# A nanobody against nitrous-oxide reductase, swap by swap

Let's begin with one glutamate. It sits in a loop of our target, nitrous-oxide reductase from Betaproteobacteria, with four side chains of the nanobody's CDR2 gathered around it. Every structure and binding outcome here is computed rather than measured.

Our target: MTTGATAAWTRRRWLKAALAAAAPAALGLGTYHAAAAPRQVVIKMTVKRFEFSKKVIVVKKGVPVVIEITSLDVPHGFAVPDFHARAEIVMPGKVAQVRFTPDKIGEFQYLCDIFCGEGHEKLEGRLIVRV

Our starting nanobody: QWQLVESGGGLVQAGGSLRLSCTASGFNWFKDADGWYRQTAGNEREWVAFITFRLDHYYADSVKGRFTISRDNAKNTVYLQMNSLKPEDTAVYYCAAERDSTYTSSWGQGTPVTVSS

This is the structural model for those sequences.
């Protein structure tokens, strides 16, 4: 178990094998499609003048991402231009959600797109999309 | 190249009203979240009100119920209607906008508002 975090997938090896084996064997190709639905990733963060709480986000191509973000001070923005995703506004004390599914591999940026003061241009982070 | 011009400030007695205007000159419309900040001497600029591209309105607690932000895209102008003014509203008021997708931002020159008791 402490081998890490035999956590979920290694120590539950039996569970994963059982589920995987059962699904493909029982049904034809048409019904098998339903089992392939991707899971989403939820990433929680905060923003303040003039930084995001996460400066790097690593995600997988084809997996839906939900950013849950709140402000610690003034209204801010949050945008991922390369995937055409943005919050309407990120208000203090409220959680905004930004959703996208990255469809290309590479390094991209996310940024604040609502003016928040003289350090506004520094309010950015890196989005890394892998296989 | 565009710039923001604030106007409408002045001297008013407590309980009075002023309407501030912010007009963008140049090419771009107010398309994103635009807003008003204010600044007193020796302090950072504080936000006052924002309007989003979906026309939702947000106000700082200190002005909620007394101030109203609006936008007229045909006139490329954002307004701040300030009612029931108090001496603590005395400040230089700045319009702020995010210019399009370039992420370049600008203040105007500011318009002074003085509320006398």
């Amino acid at each position: 178990m402490t081998t890490g975090a035999t956590a979920a997938w290694t120590r539950r090896r039996w569970l994963k094998a059982a589920l995987a084996a059962a699904a493909p064997a029982a049904l034809g190709l048409g019904t098998y499609h339903a089992a392939a639905a991707p899971r989403q990733v939820v990433i929680k963060m905060t923003v303040k003048r003039f930084e995001f709480s996460k400066k790097v986000i690593v995600v997988k191509k084809g997996v839906p991402v939900v950013i849950e973000i709140t402000s610690l001070d003034v209204p801010h923005g949050f945008a991922v231009p390369d995937f055409h995703a943005r919050a309407e506004i990120v208000m203090p004390g409220k959680v905004a959600q930004v959703r996208f599914t990255p469809d290309k591999i590479g390094e991209f940026q996310y940024l604040c797109d609502i003016f928040c003061g003289e350090g506004h241009e520094k309010l950015e982070g890196r989005l890394i999309v892998r296989v | 190249q565009w710039q923001l011009v604030e106007s409408g400030g002045g001297l008013v007695q407590a309980g009075g009203s002023l309407r501030l205007s912010c007009t963008a000159s140049g090419f771009n419309w107010f398309k994103d979240a635009d807003g008003w900040y204010r600044q007193t001497a020796g302090n950072e600029r504080e936000w006052v009100a924002f309007i989003t591209f979906r026309l939702d309105h947000y106000y700082a607690d200190s002005v909620k119920g007394r101030f109203t932000i609006s936008r007229d895209n045909a006139k490329n102008t954002v307004y701040l209607q300030m009612n029931s003014l108090k001496p603590e509203d005395t400040a230089v008021y700045y319009c702020a906008a995010e210019r399009d997708s370039t992420y370049t931002s600008s203040w105007g020159q500011g318009t002074p508002v003085t509320v006398s008791s």

Numbering runs sequentially along each chain, without an antibody scheme. Our glutamate is the target's E88. Nearby lie its R86 and D113, and a hydrophobic surface including P75, I89, M91, I114 and F115. Every swap is in the binder, and each mutant is built on and compared with the baseline, the best design so far.

## CDR2 and CDR3 around the target's loops

We start with D56R in CDR2 and S105T in CDR3, which are predicted to improve binding. D56 holds a negative charge near target E88, whereas arginine forms a salt bridge with it. Position 105 rests against target F115 either way, so charge reversal is the likelier cause. Both swaps enter the baseline.

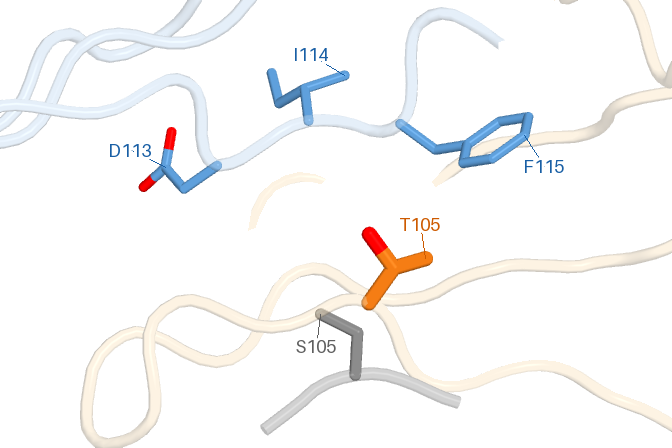
S105T beside target D113, I114 and F115, with the old binder overlaid on the new pose, the old side chain gray, the new orange and the target blue. In every panel, a dashed line is a polar contact in that particular model; some don't hold up in repeat predictions, and the text doesn't count them.

Next come F50M and R54Y, both in CDR2. This mutant is predicted to bind far more weakly. Methionine keeps target I89 and I114 but loses P75, tyrosine still lies against target E88, and the binder shifts. We cannot separate the two swaps, and keep neither.

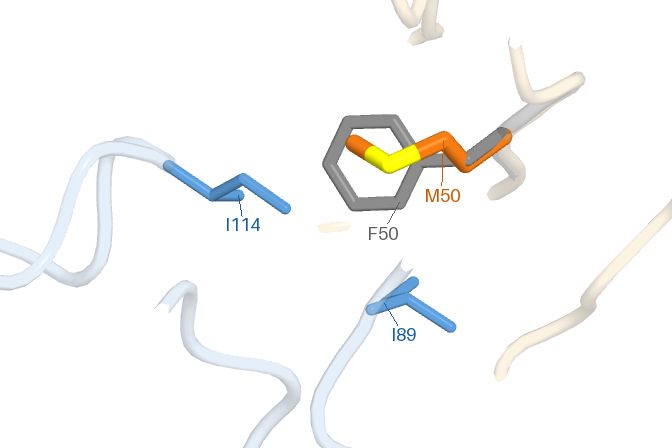
F50M with target I89 and I114, old binder overlaid on the new pose.

F53L in CDR2 with D100E in CDR3 leaves predicted binding about the same. Leucine lets go of target E88, as does binder R54, and the salt bridge from position 100 to target R86 fades to a graze. These contacts look dispensable here. The baseline stays.

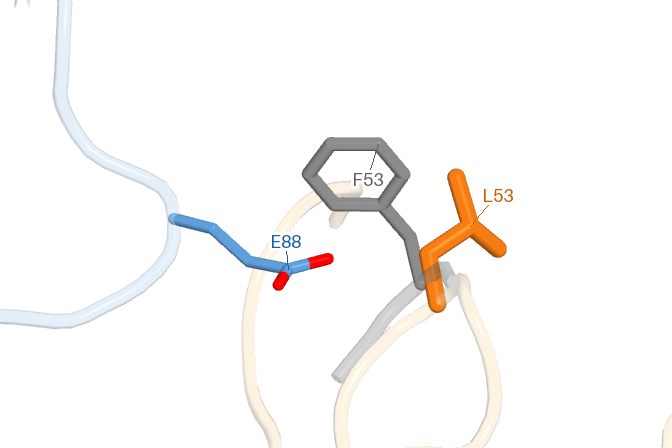
F53L near target E88.

What about D100E with R56K in CDR2? Predicted binding again holds level, and so does the baseline. Both swaps preserve charge yet lose their salt bridges, to target R86 and E88 respectively. Neighbours may compensate: binder R54 gains a backbone hydrogen bond to E88, and binder Y103 meets R86.

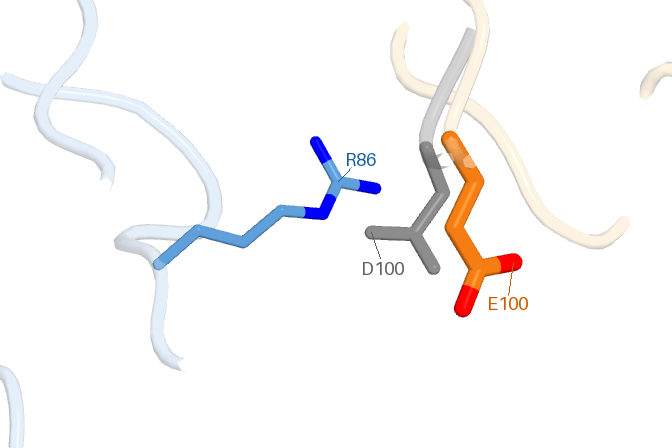
D100E near target R86.

The CDR2 pair R54Y and Y58V is predicted to destabilize the complex severely. Y58 covers target I89 and M91, while the shorter valine only brushes I89. Position 54 stays on target E88, but the binder moves, bringing its F53 against target R86 and A87. Lost hydrophobic cover is a plausible cause, though R54Y has now accompanied two large drops. We discard both.

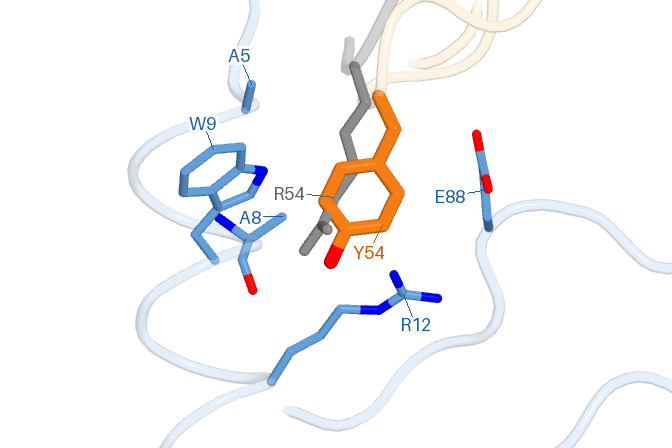
R54Y with target E88, A5, A8, W9 and R12, old binder overlaid on the new pose.

R56S in CDR2 and T105P in CDR3 are predicted to impair binding. Serine trades the salt bridge to target E88 for a hydrogen bond, proline still touches target F115, and the binder repositions. Since the lysine mutant loses that bridge without penalty, proline's rigid backbone may be responsible. Neither swap stays.

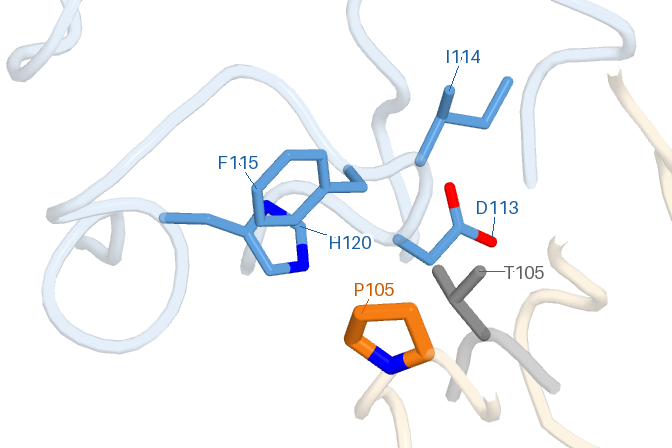
T105P among target D113, I114, F115 and H120.

With E98L and D100N in CDR3, predicted binding is essentially unchanged. Position 98 moves from target I114 to R86 and D113, and asparagine replaces the R86 salt bridge with hydrogen bonds. Neither negative charge seems essential, and we keep our baseline.

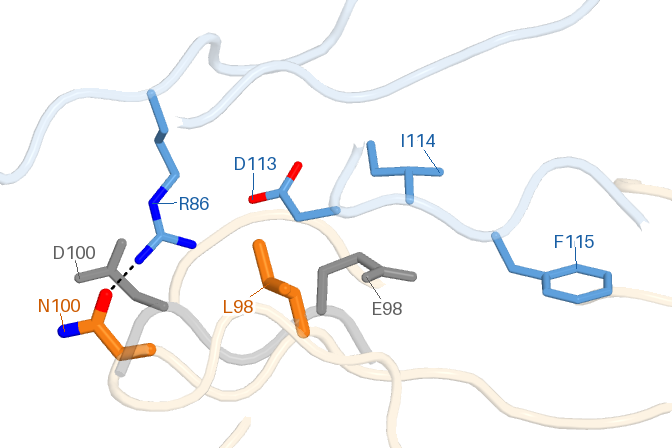
E98L and D100N with target R86, D113, I114 and F115.

## CDR1 and its neighbours

Now take D32N in CDR1 and S101E in CDR3, together predicted to boost binding. D32, which pairs with target R86 in the starting model, has no lasting contact in this baseline. Asparagine settles against R86 and E88 and hydrogen-bonds to the target backbone at A87 and E88. Its amide can donate hydrogen bonds where aspartate cannot, which probably matters, since position 101 stays unengaged either way. This becomes the baseline.

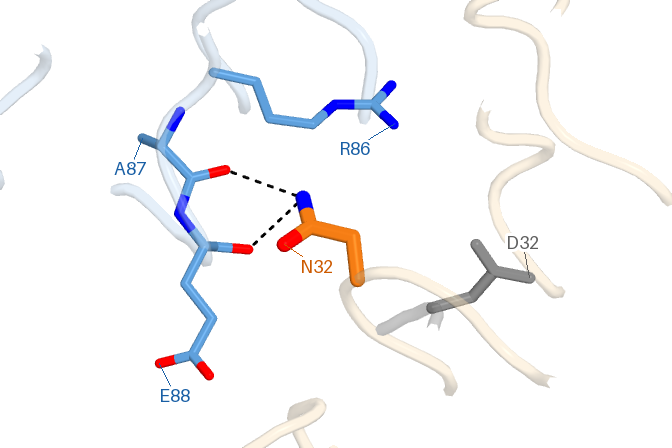
D32N beside target R86, A87 and E88.

We then make N32H, with F50L in CDR2, and the mutant is predicted to bind more tightly. Histidine gives up those backbone bonds but spans two target loops, touching R86, E88, D113 and I114 and hydrogen-bonding to D113. Leucine keeps only target P75, losing I89 and I114, while binder A33 picks up I114. Histidine's wider reach may explain the gain. We carry both forward.

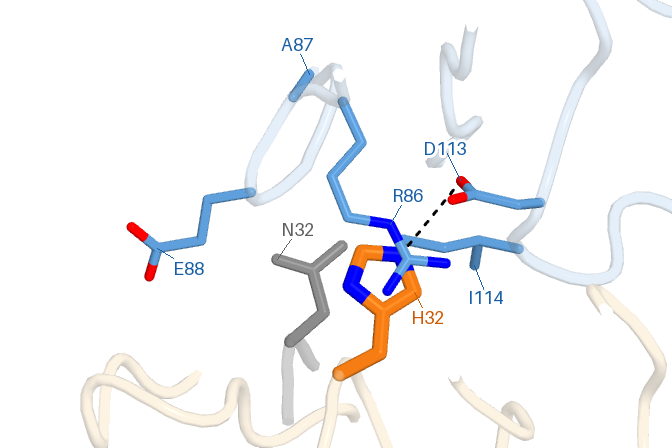
N32H amid target R86, A87, E88, D113 and I114.

A33M in CDR1 with Y103V in CDR3 is predicted to diminish binding. Methionine adds target I89 to I114, but binder H32 loses target R86 and D113. Valine leaves target A79 and P81, keeps L111, and reaches H120 and E121. Crowding beside H32 or loss of the tyrosine ring could be at fault. The baseline stands.

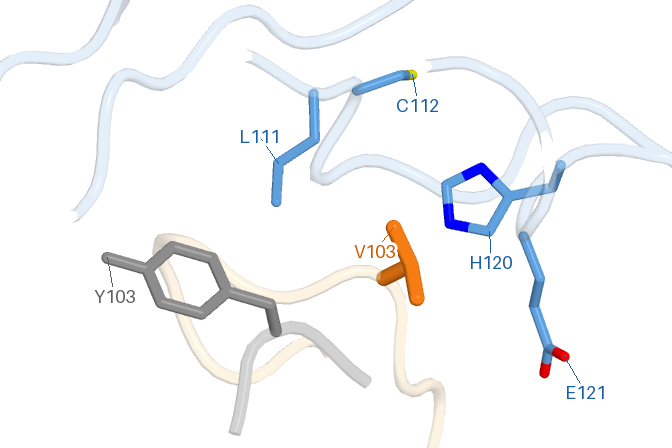
Y103V with target L111, C112, H120 and E121, old binder overlaid on the new pose.

## Around the target's R86 and E88

Two CDR2 swaps, R54H and R56Y, make little difference to predicted binding. Both salt bridges to target E88 go, yet both rings lie against it and histidine hydrogen-bonds to it. Polar contact and packing can apparently stand in for charge. We retain the arginines.

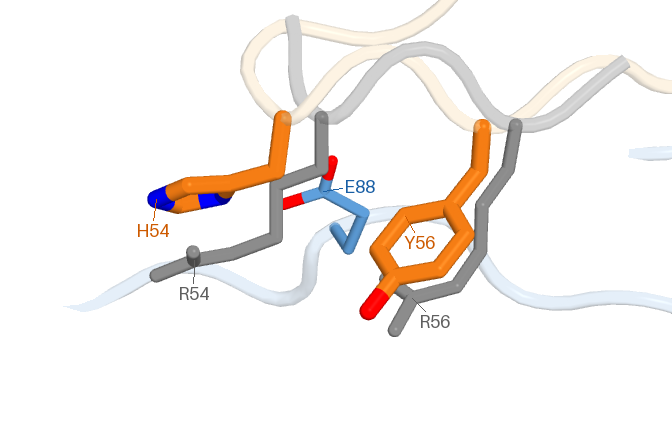
R54H and R56Y around target E88.

Combine R54Q in CDR2 with Y103E in CDR3, and binding is predicted to be much weaker. Glutamine touches target E88 without the salt bridge, and glutamate abandons target A79, P81 and L111. Having just seen that bridge replaced, we suspect chiefly the charge offered to a nonpolar patch. We keep neither.

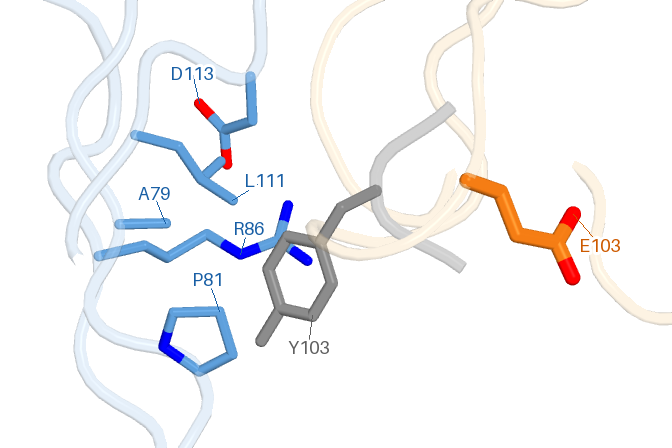
Y103E with target A79, P81, R86, L111 and D113.

A33D in CDR1 plus F53L in CDR2 is predicted to impair binding sharply. Aspartate exchanges target I114 for a salt bridge with R86, while binder H32 loses R86 and D113. Leucine leaves target E88 and merely skims R86. F53L is tolerated in an earlier mutant, which points toward A33D, new salt bridge notwithstanding. Both are dropped.

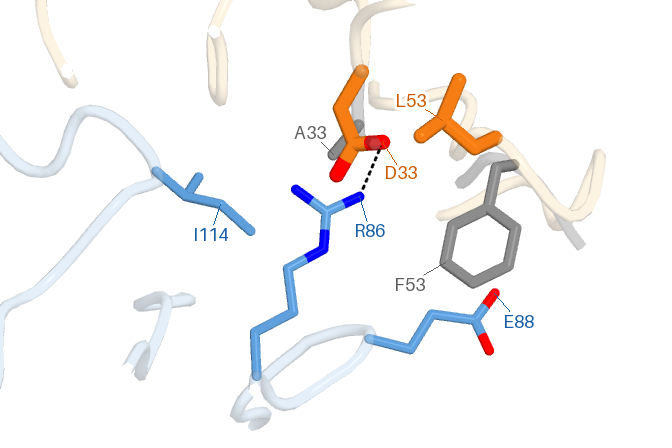
A33D and F53L with target R86, E88 and I114.

## Between the target's I89 and D113

K31V in CDR1 and T52L in CDR2 are predicted to destabilize the complex. Position 31 loses only a faint touch on target R86. Leucine still meets target E88 and I89 but lacks threonine's hydroxyl for bonding to E88. Binder H32 also slips from target D113 toward the A87 and E88 backbone. These altered hydrogen bonds may be the cost, and the baseline holds.

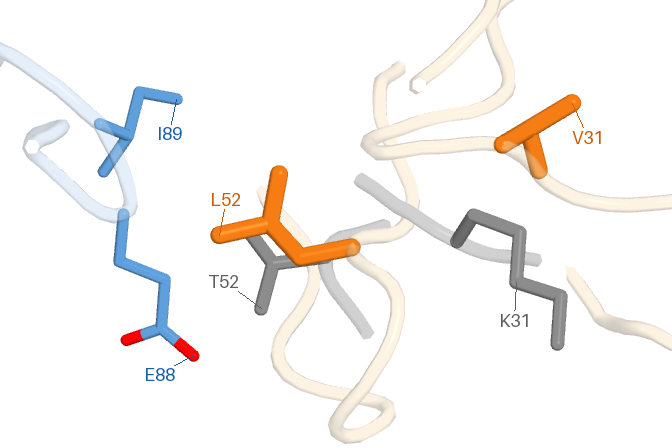
T52L and K31V with target E88 and I89.

The mutant with H32F in CDR1 and Y103Q in CDR3 is predicted to bind more weakly. Phenylalanine cannot hydrogen-bond to target D113 and retains only R86. Glutamine leaves target A79 and P81 and bonds to the backbone of H120, E121 and L123. Those new bonds seemingly fail to cover the losses, so we set it aside.

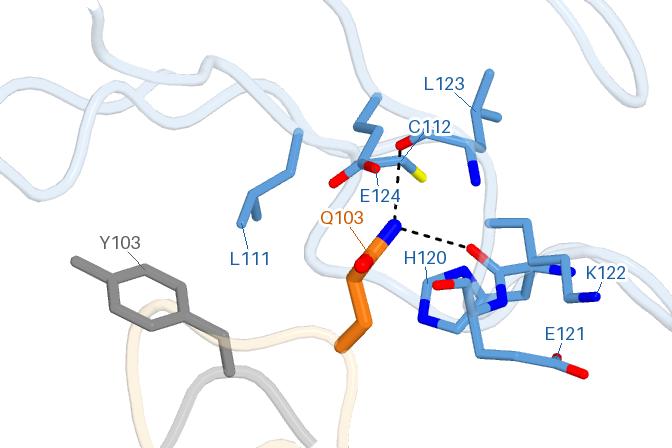
Y103Q with target L111, C112 and H120 through E124, old binder overlaid on the new pose.

In CDR2, F53Y and Y58D are predicted to diminish binding. Position 53 stays against target E88. Aspartate keeps target M91 but loses I89, and binder H32 parts from target D113. A short, charged side chain probably suits this greasy spot poorly. Neither is retained.

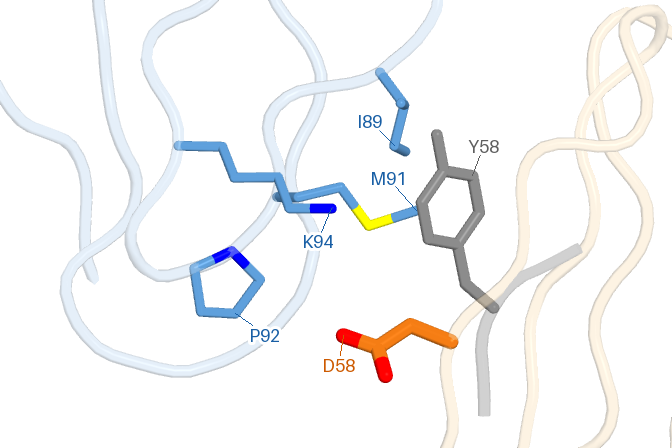
Y58D near target I89, M91, P92 and K94.

And Y58L in CDR2, with T105Y in CDR3? Predicted binding stays about level. Leucine preserves the contacts with target I89 and M91, suggesting that a ring is optional. Tyrosine leans on target I114 and F115, where threonine only grazes F115 and H120, but binder A33, W47 and L50 each lose some packing, perhaps offsetting that. The baseline remains.

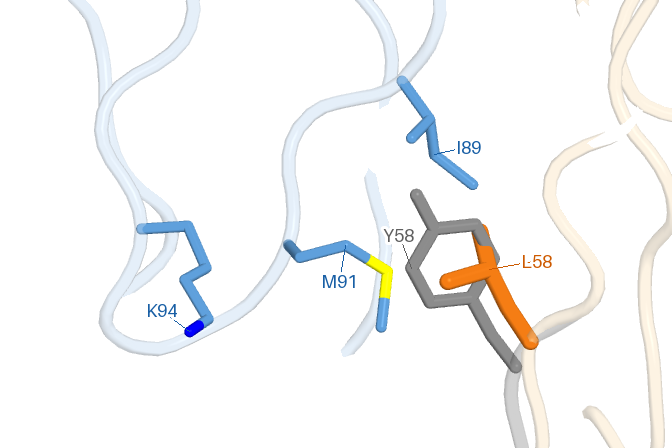
Y58L near target I89, M91 and K94.

## The whole interface

Our best design carries D32H, F50L, D56R, S101E and S105T. It is predicted to bind far more tightly than the start, through a confidently modelled interface.

Its sequence: QWQLVESGGGLVQAGGSLRLSCTASGFNWFKHADGWYRQTAGNEREWVALITFRLRHYYADSVKGRFTISRDNAKNTVYLQMNSLKPEDTAVYYCAAERDETYTTSWGQGTPVTVSS

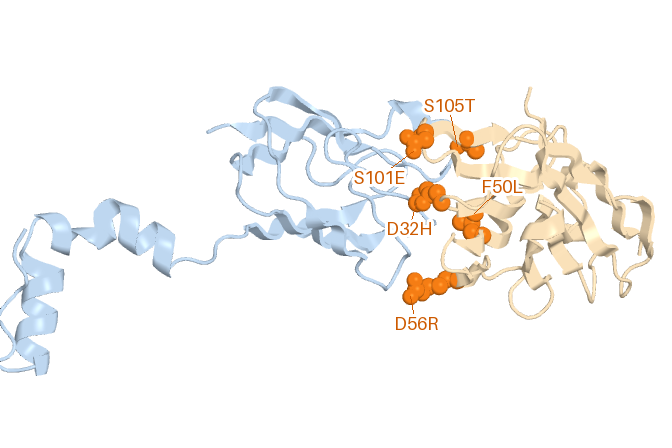
The final complex, target pale blue and binder pale orange, with side chains that differ from the start as orange spheres.

So what does this target want? Because swaps come in pairs, our reading of each position is an inference. The predictions favor histidine at binder position 32, reaching from target R86 and E88 across to D113, with a small alanine beside it at 33. Around E88, they favor a hydroxyl at binder 52 and arginines at 54 and 56, though histidine and tyrosine together serve about as well.

They also favor hydrophobic cover: tyrosine or leucine at binder 58 over target I89 and M91, and tyrosine at 103 over target A79, P81 and L111. The binder's framework adds Y37 and W107 on target F115 and W47 on V74 and P75, none varied here. Binder positions 53, 98 and 100 look more forgiving.

The predictions argue against acids at 33, 56, 58 or 103, extra bulk at 33, leucine at 52 and valine at 58, and cast suspicion on tyrosine at 54 and proline at 105. Watch the neighbours too: every mutant that breaks the bond between binder H32 and target D113 is predicted to bind more weakly.